Designing a Nanobody Against a BsuPI Domain Protein

The surface this nanobody covers combines a short helix, neighboring strands and a loop with two prolines, mixing aromatic and aliphatic side chains with charged ones. It belongs to an intracellular proteinase inhibitor BsuPI domain-containing protein from Paenibacillaceae. All structures and outcomes here are computed, not measured, and real binding may differ.

The target, possibly one domain of the full protein: MNLDYEAKVVFIPETGKRGERVTMKVDYENVDPSESDRSVLRISEYGIYDVMKKEGDRSFSWSYSIPWEAPLRTYEIEVYVLDAQGNKGPIQSVRYQVSG

The starting nanobody: EVQLLESGGGLVQPGGSLRLSCAASGFTISKAAMSWVRQAPGKGPEWVSAIYVGSGSTDYADSVKGRFTISRDNSKNTLYLQMNSLRAEDTAVYYCAKFEYRRGEGYFYRGQGTLVTVSS

Structure prediction before any mutation:
Amino acid sequence: MNLDYEAKVVFIPETGKRGERVTMKVDYENVDPSESDRSVLRISEYGIYDVMKKEGDRSFSWSYSIPWEAPLRTYEIEVYVLDAQGNKGPIQSVRYQVSG
Amino acid sequence: EVQLLESGGGLVQPGGSLRLSCAASGFTISKAAMSWVRQAPGKGPEWVSAIYVGSGSTDYADSVKGRFTISRDNSKNTLYLQMNSLRAEDTAVYYCAKFEYRRGEGYFYRGQGTLVTVSS
Repeated sequence: MNLDYEAKVVFIPETGKRGERVTMKVDYENVDPSESDRSVLRISEYGIYDVMKKEGDRSFSWSYSIPWEAPLRTYEIEVYVLDAQGNKGPIQSVRYQVSG
Repeated sequence: EVQLLESGGGLVQPGGSLRLSCAASGFTISKAAMSWVRQAPGKGPEWVSAIYVGSGSTDYADSVKGRFTISRDNSKNTLYLQMNSLRAEDTAVYYCAKFEYRRGEGYFYRGQGTLVTVSS
């Protein structure tokens, strides 16, 4: 697995509002498509662990309905690839702001 | 079955203090992100404070930072909110809430609430 890969957010609203459904799309750069079998999303503070929807060889999406009770803050969302053997790539961080 | 029972609300003068409690059953409180949420008359819900899974790191809305303290007692499976320097704008029904995530959906289970009235 190429350890220099980068997760690039290619689509997300700049901010999300509570009560909305938002979709984040991530492309992984500098990874061999054969090594990007799945992508995992993790937000440990909330106990969230989820497998992202595969959109292409290195492209994944995740959709989430923001609850009304969500804290108004910037979240660090962790993402990483798994290869076909289940080996983890390096964790990449994506920042996302929940506003009003 | 998950149950949350808030208590400790009441009438207090400005500048006063109250401690709210939330007795939890049906789950282990340290394994869930927990929050206090309040709803003032005629207003939508407002997030107040959270305590997160495991380590118990905490977070607060700007409007209460420095005055309110969230904590939990894992041996009693109980969440607390210590409210100091209360103001009229803190008047609300206060709800204890448990965060739950299911495949792209997040929501909070909440109890019946406890009323806090801050009035001179």

Each variant is compared with the parent, the best design so far, and every swap is in the binder.

The binder's Phe99, in CDR3, rests against the target's Tyr46 and Ile48. What does Phe99Glu do? The variant scores below the parent. It cannot be placed reliably on the target, plausibly because a charge is costly to bury against these largely nonpolar side chains.

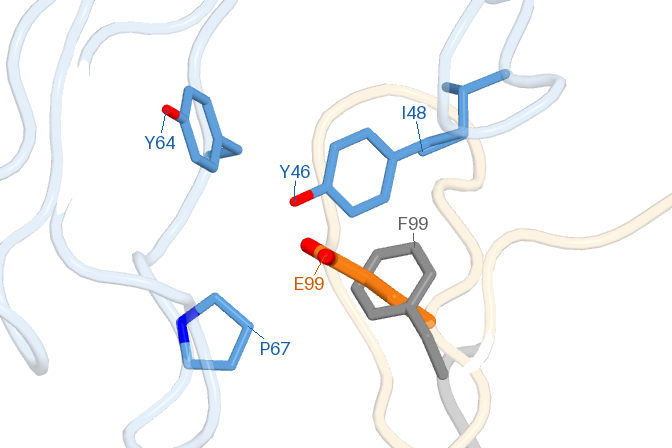
Phe99Glu, with the old side chain gray, the new one orange, and target residues Tyr46, Ile48, Tyr64 and Pro67 blue. Here and below, any dashes link polar atoms that lie close in one sampled model; the text counts only contacts that most of the models share.

The binder's Tyr101 touches the target's Ile48, Asp50, Trp62 and Tyr64, hydrogen bonding to Asp50 and Trp62, while binder Glu105 forms a salt bridge with target Arg21. How do Tyr101Arg and Glu105Arg fare together? Predicted affinity is lower, and the pose is uncertain. Either losing the ring or setting a positive charge beside Arg21 could be responsible.

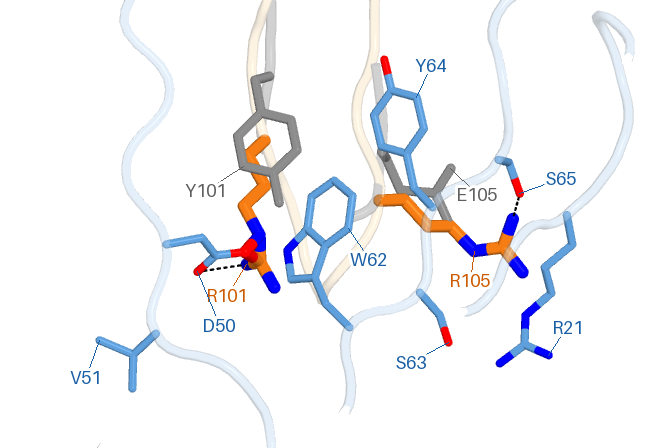
Tyr101Arg and Glu105Arg near the target's Arg21, Asp50, Trp62 and Tyr64.

In CDR2, Tyr52 lies against the target's Glu45 and Tyr46, while Gly106 in CDR3 grazes target Tyr64 and Pro67. What follows from Tyr52Asn with Gly106Ala? This pair scores below the parent, with no dependable pose. Asparagine offers less packing surface and alanine may restrict the loop, but the effects cannot be separated.

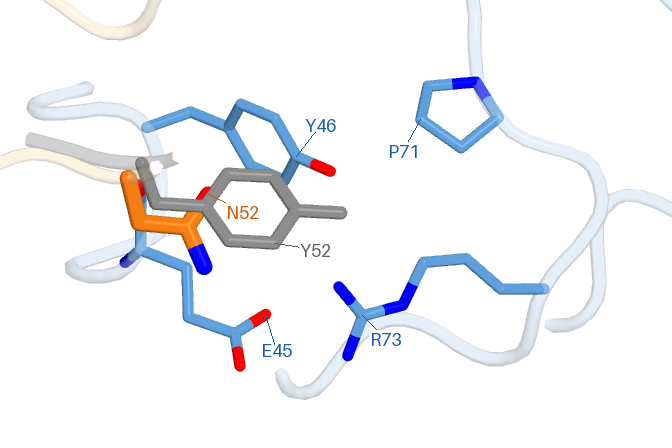
Tyr52Asn beside the target's Glu45, Tyr46, Pro71 and Arg73.

What if the same two contacts are changed by Tyr52Asp and Gly106Met? Predicted affinity is again lower, and the placement is unclear. Aspartate might repel the target's Glu45, or methionine might crowd the loop.

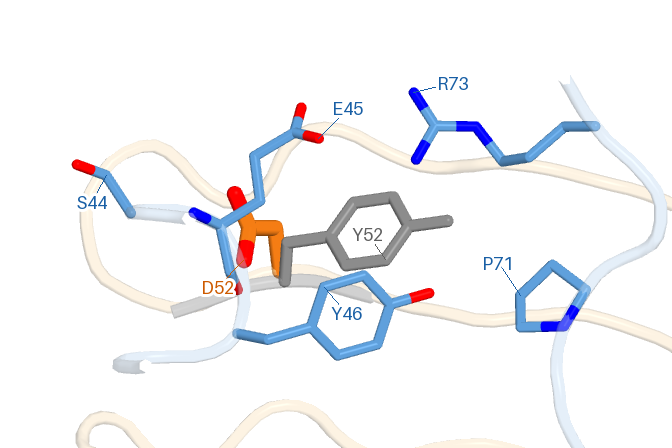
Tyr52Asp, laid onto the parent's pose, near the target's Glu45 and Tyr46.

The binder's Phe108 covers the target's Pro67 and Glu69, as Phe99 covers its Tyr46 and Ile48. Where do Phe99Tyr and Phe108Ile leave the design? It scores below the parent and settles into no clear pose. A buried hydroxyl at 99 or a missing ring at 108 could each explain this.

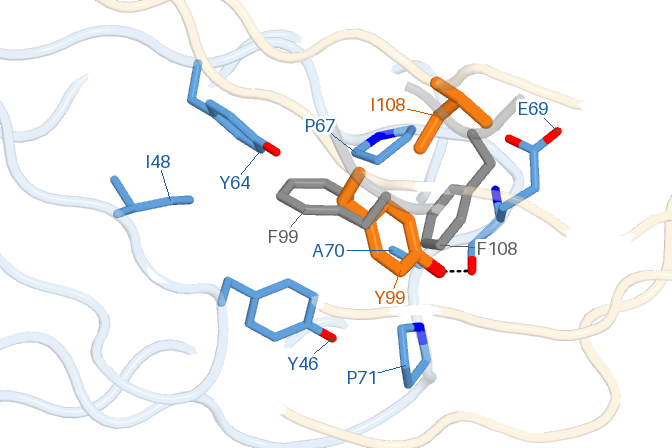
Phe99Tyr and Phe108Ile with the target's Tyr46, Ile48, Pro67 and Glu69.

What does Gly106Leu do alone, where glycine only brushes the target's Tyr64 and Pro67? Predicted affinity is lower. There is no trustworthy pose to inspect, but the loop may need glycine's small size or backbone freedom, which could also account for both earlier pairs involving this position.

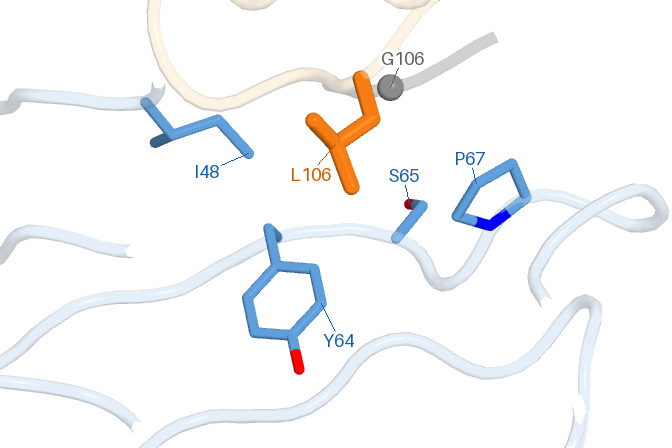
Gly106Leu near the target's Ile48, Tyr64, Ser65 and Pro67.

Tyr52Phe removes the hydroxyl from the ring lying on the target's Glu45 and Tyr46. Does it matter? The variant scores about level with the parent, so tyrosine stays. Phenylalanine keeps both contacts and also reaches the target's Pro71 and Arg73, suggesting that the hydroxyl is dispensable in this parent.

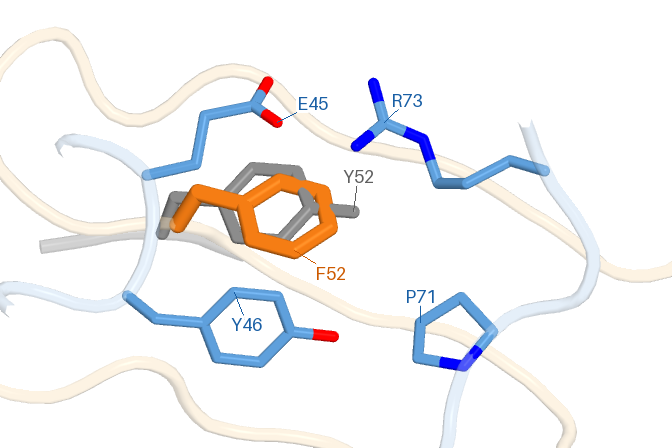
Tyr52Phe with the target's Glu45, Tyr46, Pro71 and Arg73.

Ala33 in CDR1 touches the target's Tyr46, while the binder's Tyr107 has no lasting target contact. What comes of Ala33Glu with Tyr107Met? The result scores below the parent, and its pose is unresolved. A charge may sit poorly against the Tyr46 ring, although Tyr107 could also be supporting its own loop.

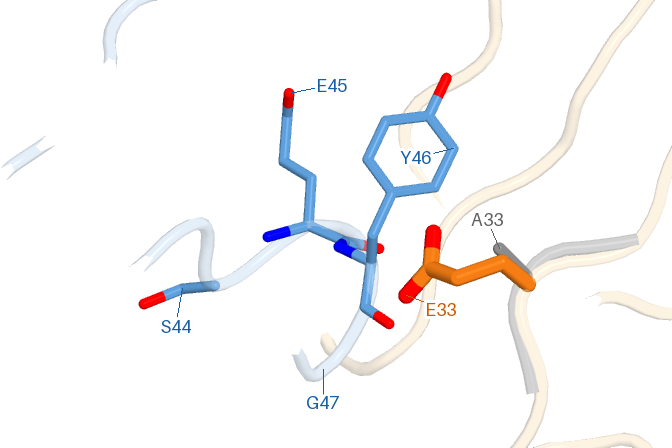
Ala33Glu, laid onto the parent's pose, beside the target's Ser44, Glu45 and Tyr46.

Suppose Tyr101Arg, at the ring spanning the target's Ile48, Asp50, Trp62 and Tyr64, comes with Tyr107Leu, which lies outside the steady contacts. What then? Predicted affinity is lower, with no reliable placement. Both variants carrying Arg101 lose ground, which hints that the tyrosine matters, though neither isolates it.

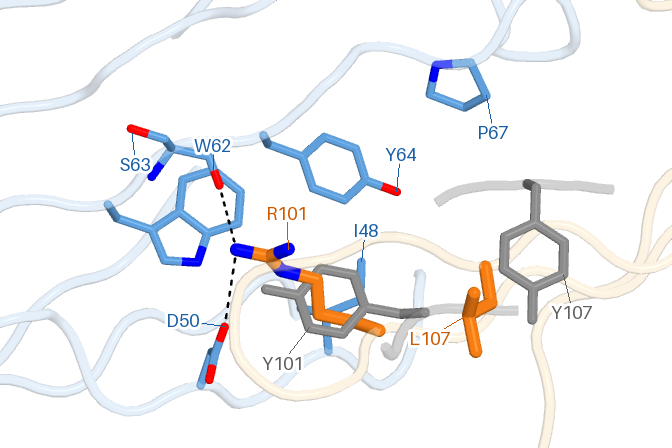
Tyr101Arg and Tyr107Leu with the target's Ile48, Asp50, Trp62 and Tyr64.

Phe99Val offers the target's Tyr46 and Ile48 a smaller nonpolar partner. How does it compare? It scores below the parent, and the pose is uncertain. Being hydrophobic is apparently not enough here, and phenylalanine's reach and flat face probably count too.

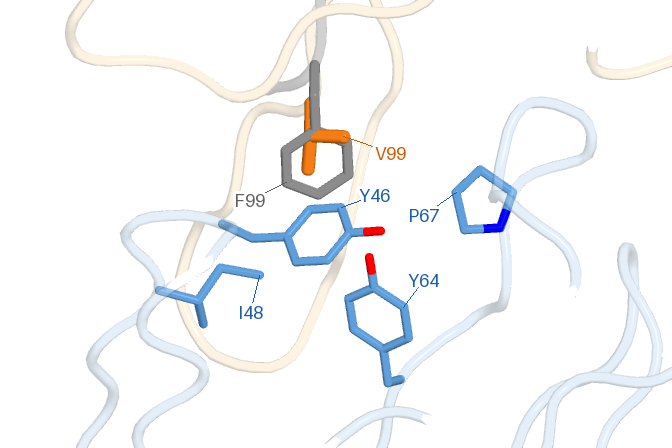
Phe99Val near the target's Tyr46, Ile48, Tyr64 and Pro67.

What happens when Glu105Asp shortens the side chain paired with the target's Arg21? Predicted affinity is higher, and this variant becomes the parent. The salt bridge remains, and the backbone of the binder's Pro45 gains a hydrogen bond to target Arg18. The swap may let the nanobody seat itself a little differently.

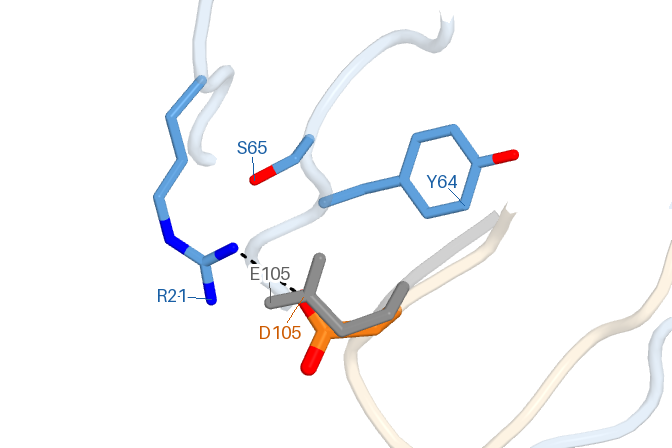
Glu105Asp with the target's Arg21, Tyr64 and Ser65.

In this parent, binder Arg103 forms a salt bridge with the target's Asp50 and a hydrogen bond to its Val51 backbone. Neighboring Gly104 skims the target's Arg21, Asp50 and Ser63 through Ser65. What do Arg103Met and Gly104Glu do? Together they score below the parent. Met103 loses both bonds and only grazes Asp50, while Glu104 makes faint contacts, including with Asp50. Trading positive for negative charge beside that acid is a likely cost.

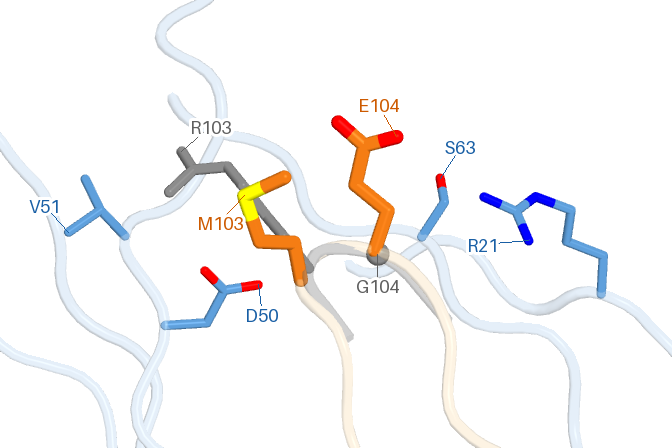
Arg103Met and Gly104Glu near the target's Arg21, Asp50, Val51 and Ser63.

Gly54 in CDR2 makes no consistent contact with the target. Does Gly54Tyr change anything? Predicted affinity is essentially unchanged, and the swap is not kept. The tyrosine finds no steady partner either, and a new hydrogen bond from binder Asp105 to target Ser65 brings no evident benefit.

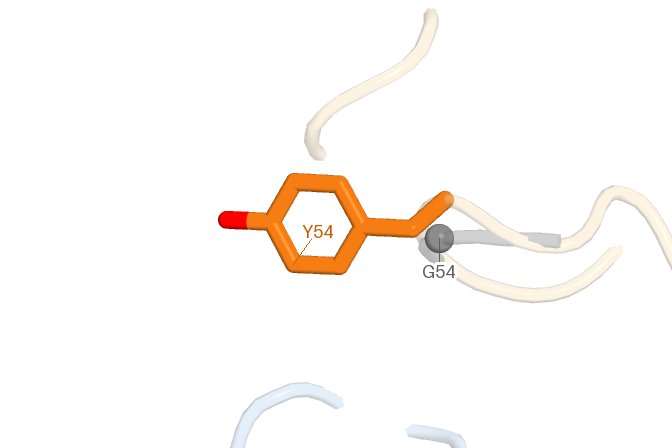
Gly54Tyr, with no target residue close enough to be drawn.

The binder's Ser57 lightly touches the target's Glu45, and its Asp105 holds the salt bridge to target Arg21. How do Ser57Asn and Asp105Tyr fare? The variant scores above the parent and replaces it. Asn57 has no stable contact, Tyr105 rests on the target's Ser65, and both the salt bridge and the bond to target Arg18 disappear. Ring packing may outweigh an exposed charge pair, but the contacts do not fully explain the gain, and neither swap is tested alone.

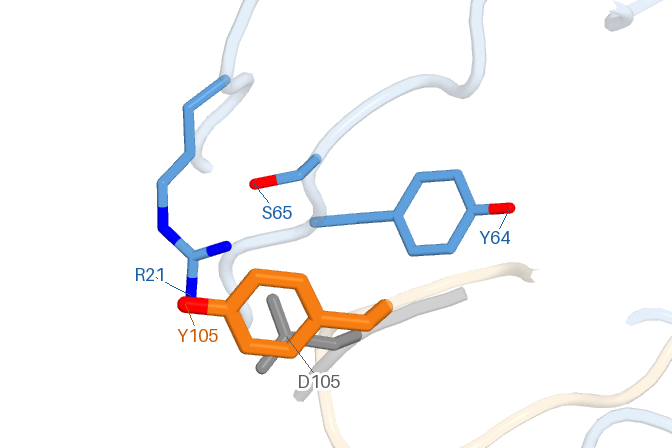
Asp105Tyr with the target's Arg21, Tyr64 and Ser65.

With binder Ala33 touching the target's Tyr46 and binder Gly54 lacking a partner, what does Ala33Phe plus Gly54Tyr bring? Predicted affinity is higher, and both swaps carry forward. Phe33 spans the target's Tyr46 and Pro71, while the Tyr54 backbone and binder Ser55 hydrogen bond to target Glu45. The target's Arg73 gains packing from binder Trp47 and a hydrogen bond from the binder's Tyr60 backbone. Since Gly54Tyr alone is neutral in an earlier parent, Phe33 may be filling a gap, though the swaps could act jointly.

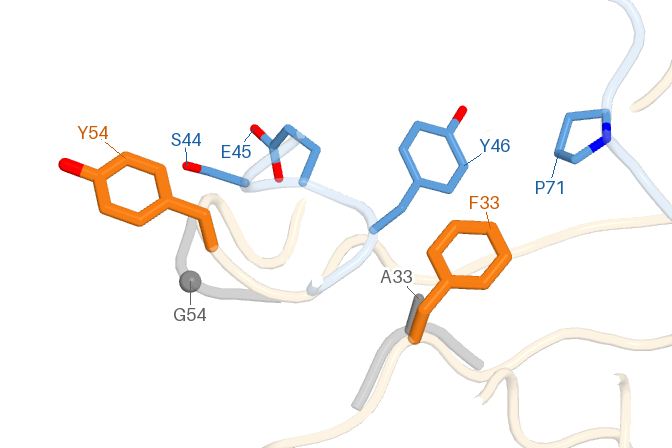
Ala33Phe and Gly54Tyr with the target's Ser44, Glu45, Tyr46 and Pro71.

The binder's Phe108 now lies over the target's Pro67, Glu69 and Ala70. What does Phe108Ile do by itself? It scores far below the parent. Isoleucine still touches Pro67 and Glu69 but loses Ala70, so a broad ring probably fits this loop much better than a branched chain.

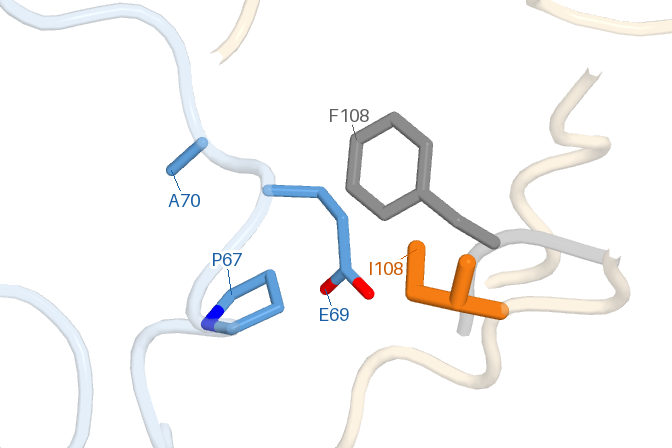
Phe108Ile beside the target's Pro67, Glu69 and Ala70.

Val53 in CDR2 sits against the target's Glu45 and Tyr46, with a backbone-to-backbone hydrogen bond to Glu45. What difference does the extra carbon of Val53Ile make? Predicted affinity is higher, and the swap is kept. Ile53 retains those contacts and adds another hydrogen bond from its backbone to Glu45, perhaps because the larger side chain settles the loop against the helix.

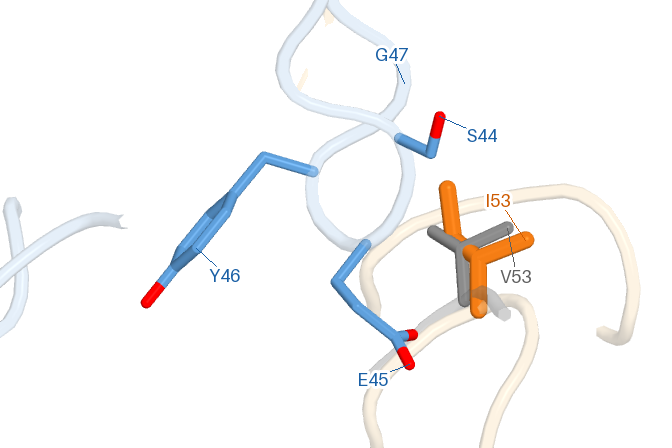
Val53Ile with the target's Ser44, Glu45, Tyr46 and Gly47.

That variant is the best overall. It carries Ala33Phe, Val53Ile, Gly54Tyr, Ser57Asn and Glu105Tyr, scores far above the starting nanobody, and has a confidently predicted interface.

Its sequence: EVQLLESGGGLVQPGGSLRLSCAASGFTISKAFMSWVRQAPGKGPEWVSAIYIYSGNTDYADSVKGRFTISRDNSKNTLYLQMNSLRAEDTAVYYCAKFEYRRGYGYFYRGQGTLVTVSS

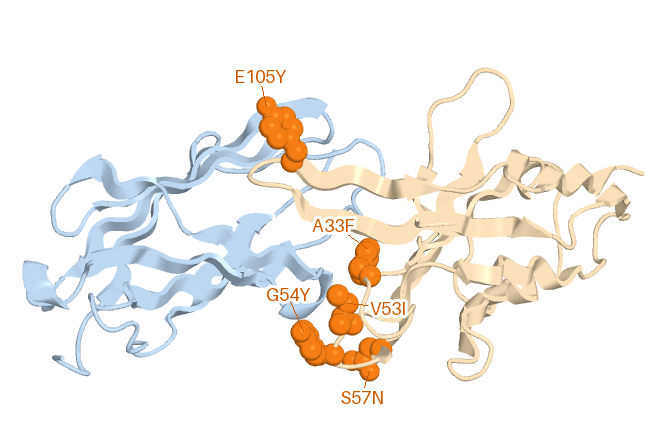
The final complex, with the target pale blue, the binder pale orange, and side chains that differ from the start as orange spheres.

So what does this target want from a binder? The predictions favor aromatic rings over its nonpolar patches: Phe99 on the target's Tyr46 and Ile48, Tyr101 on the strands around its Trp62 and Tyr64, and especially Phe108 on its loop from Pro67 to Ala70. Around the target's Glu45 and Tyr46, they favor Phe33 together with Tyr54, a ring at 52 and isoleucine at 53, supported by backbone hydrogen bonds.

The favored design keeps salt bridges from binder Arg103 to target Asp50 and from binder Asp59 to target Arg73, though position 59 is never varied. Binder position 105 needs no charge and accepts tyrosine. The predictions argue against glutamate or valine at 99, isoleucine at 108 and bulk in place of Gly106. Less certainly, because those swaps come in pairs, they also disfavor acids at 33, 52 or 104, arginine at 101, and the loss of Arg103.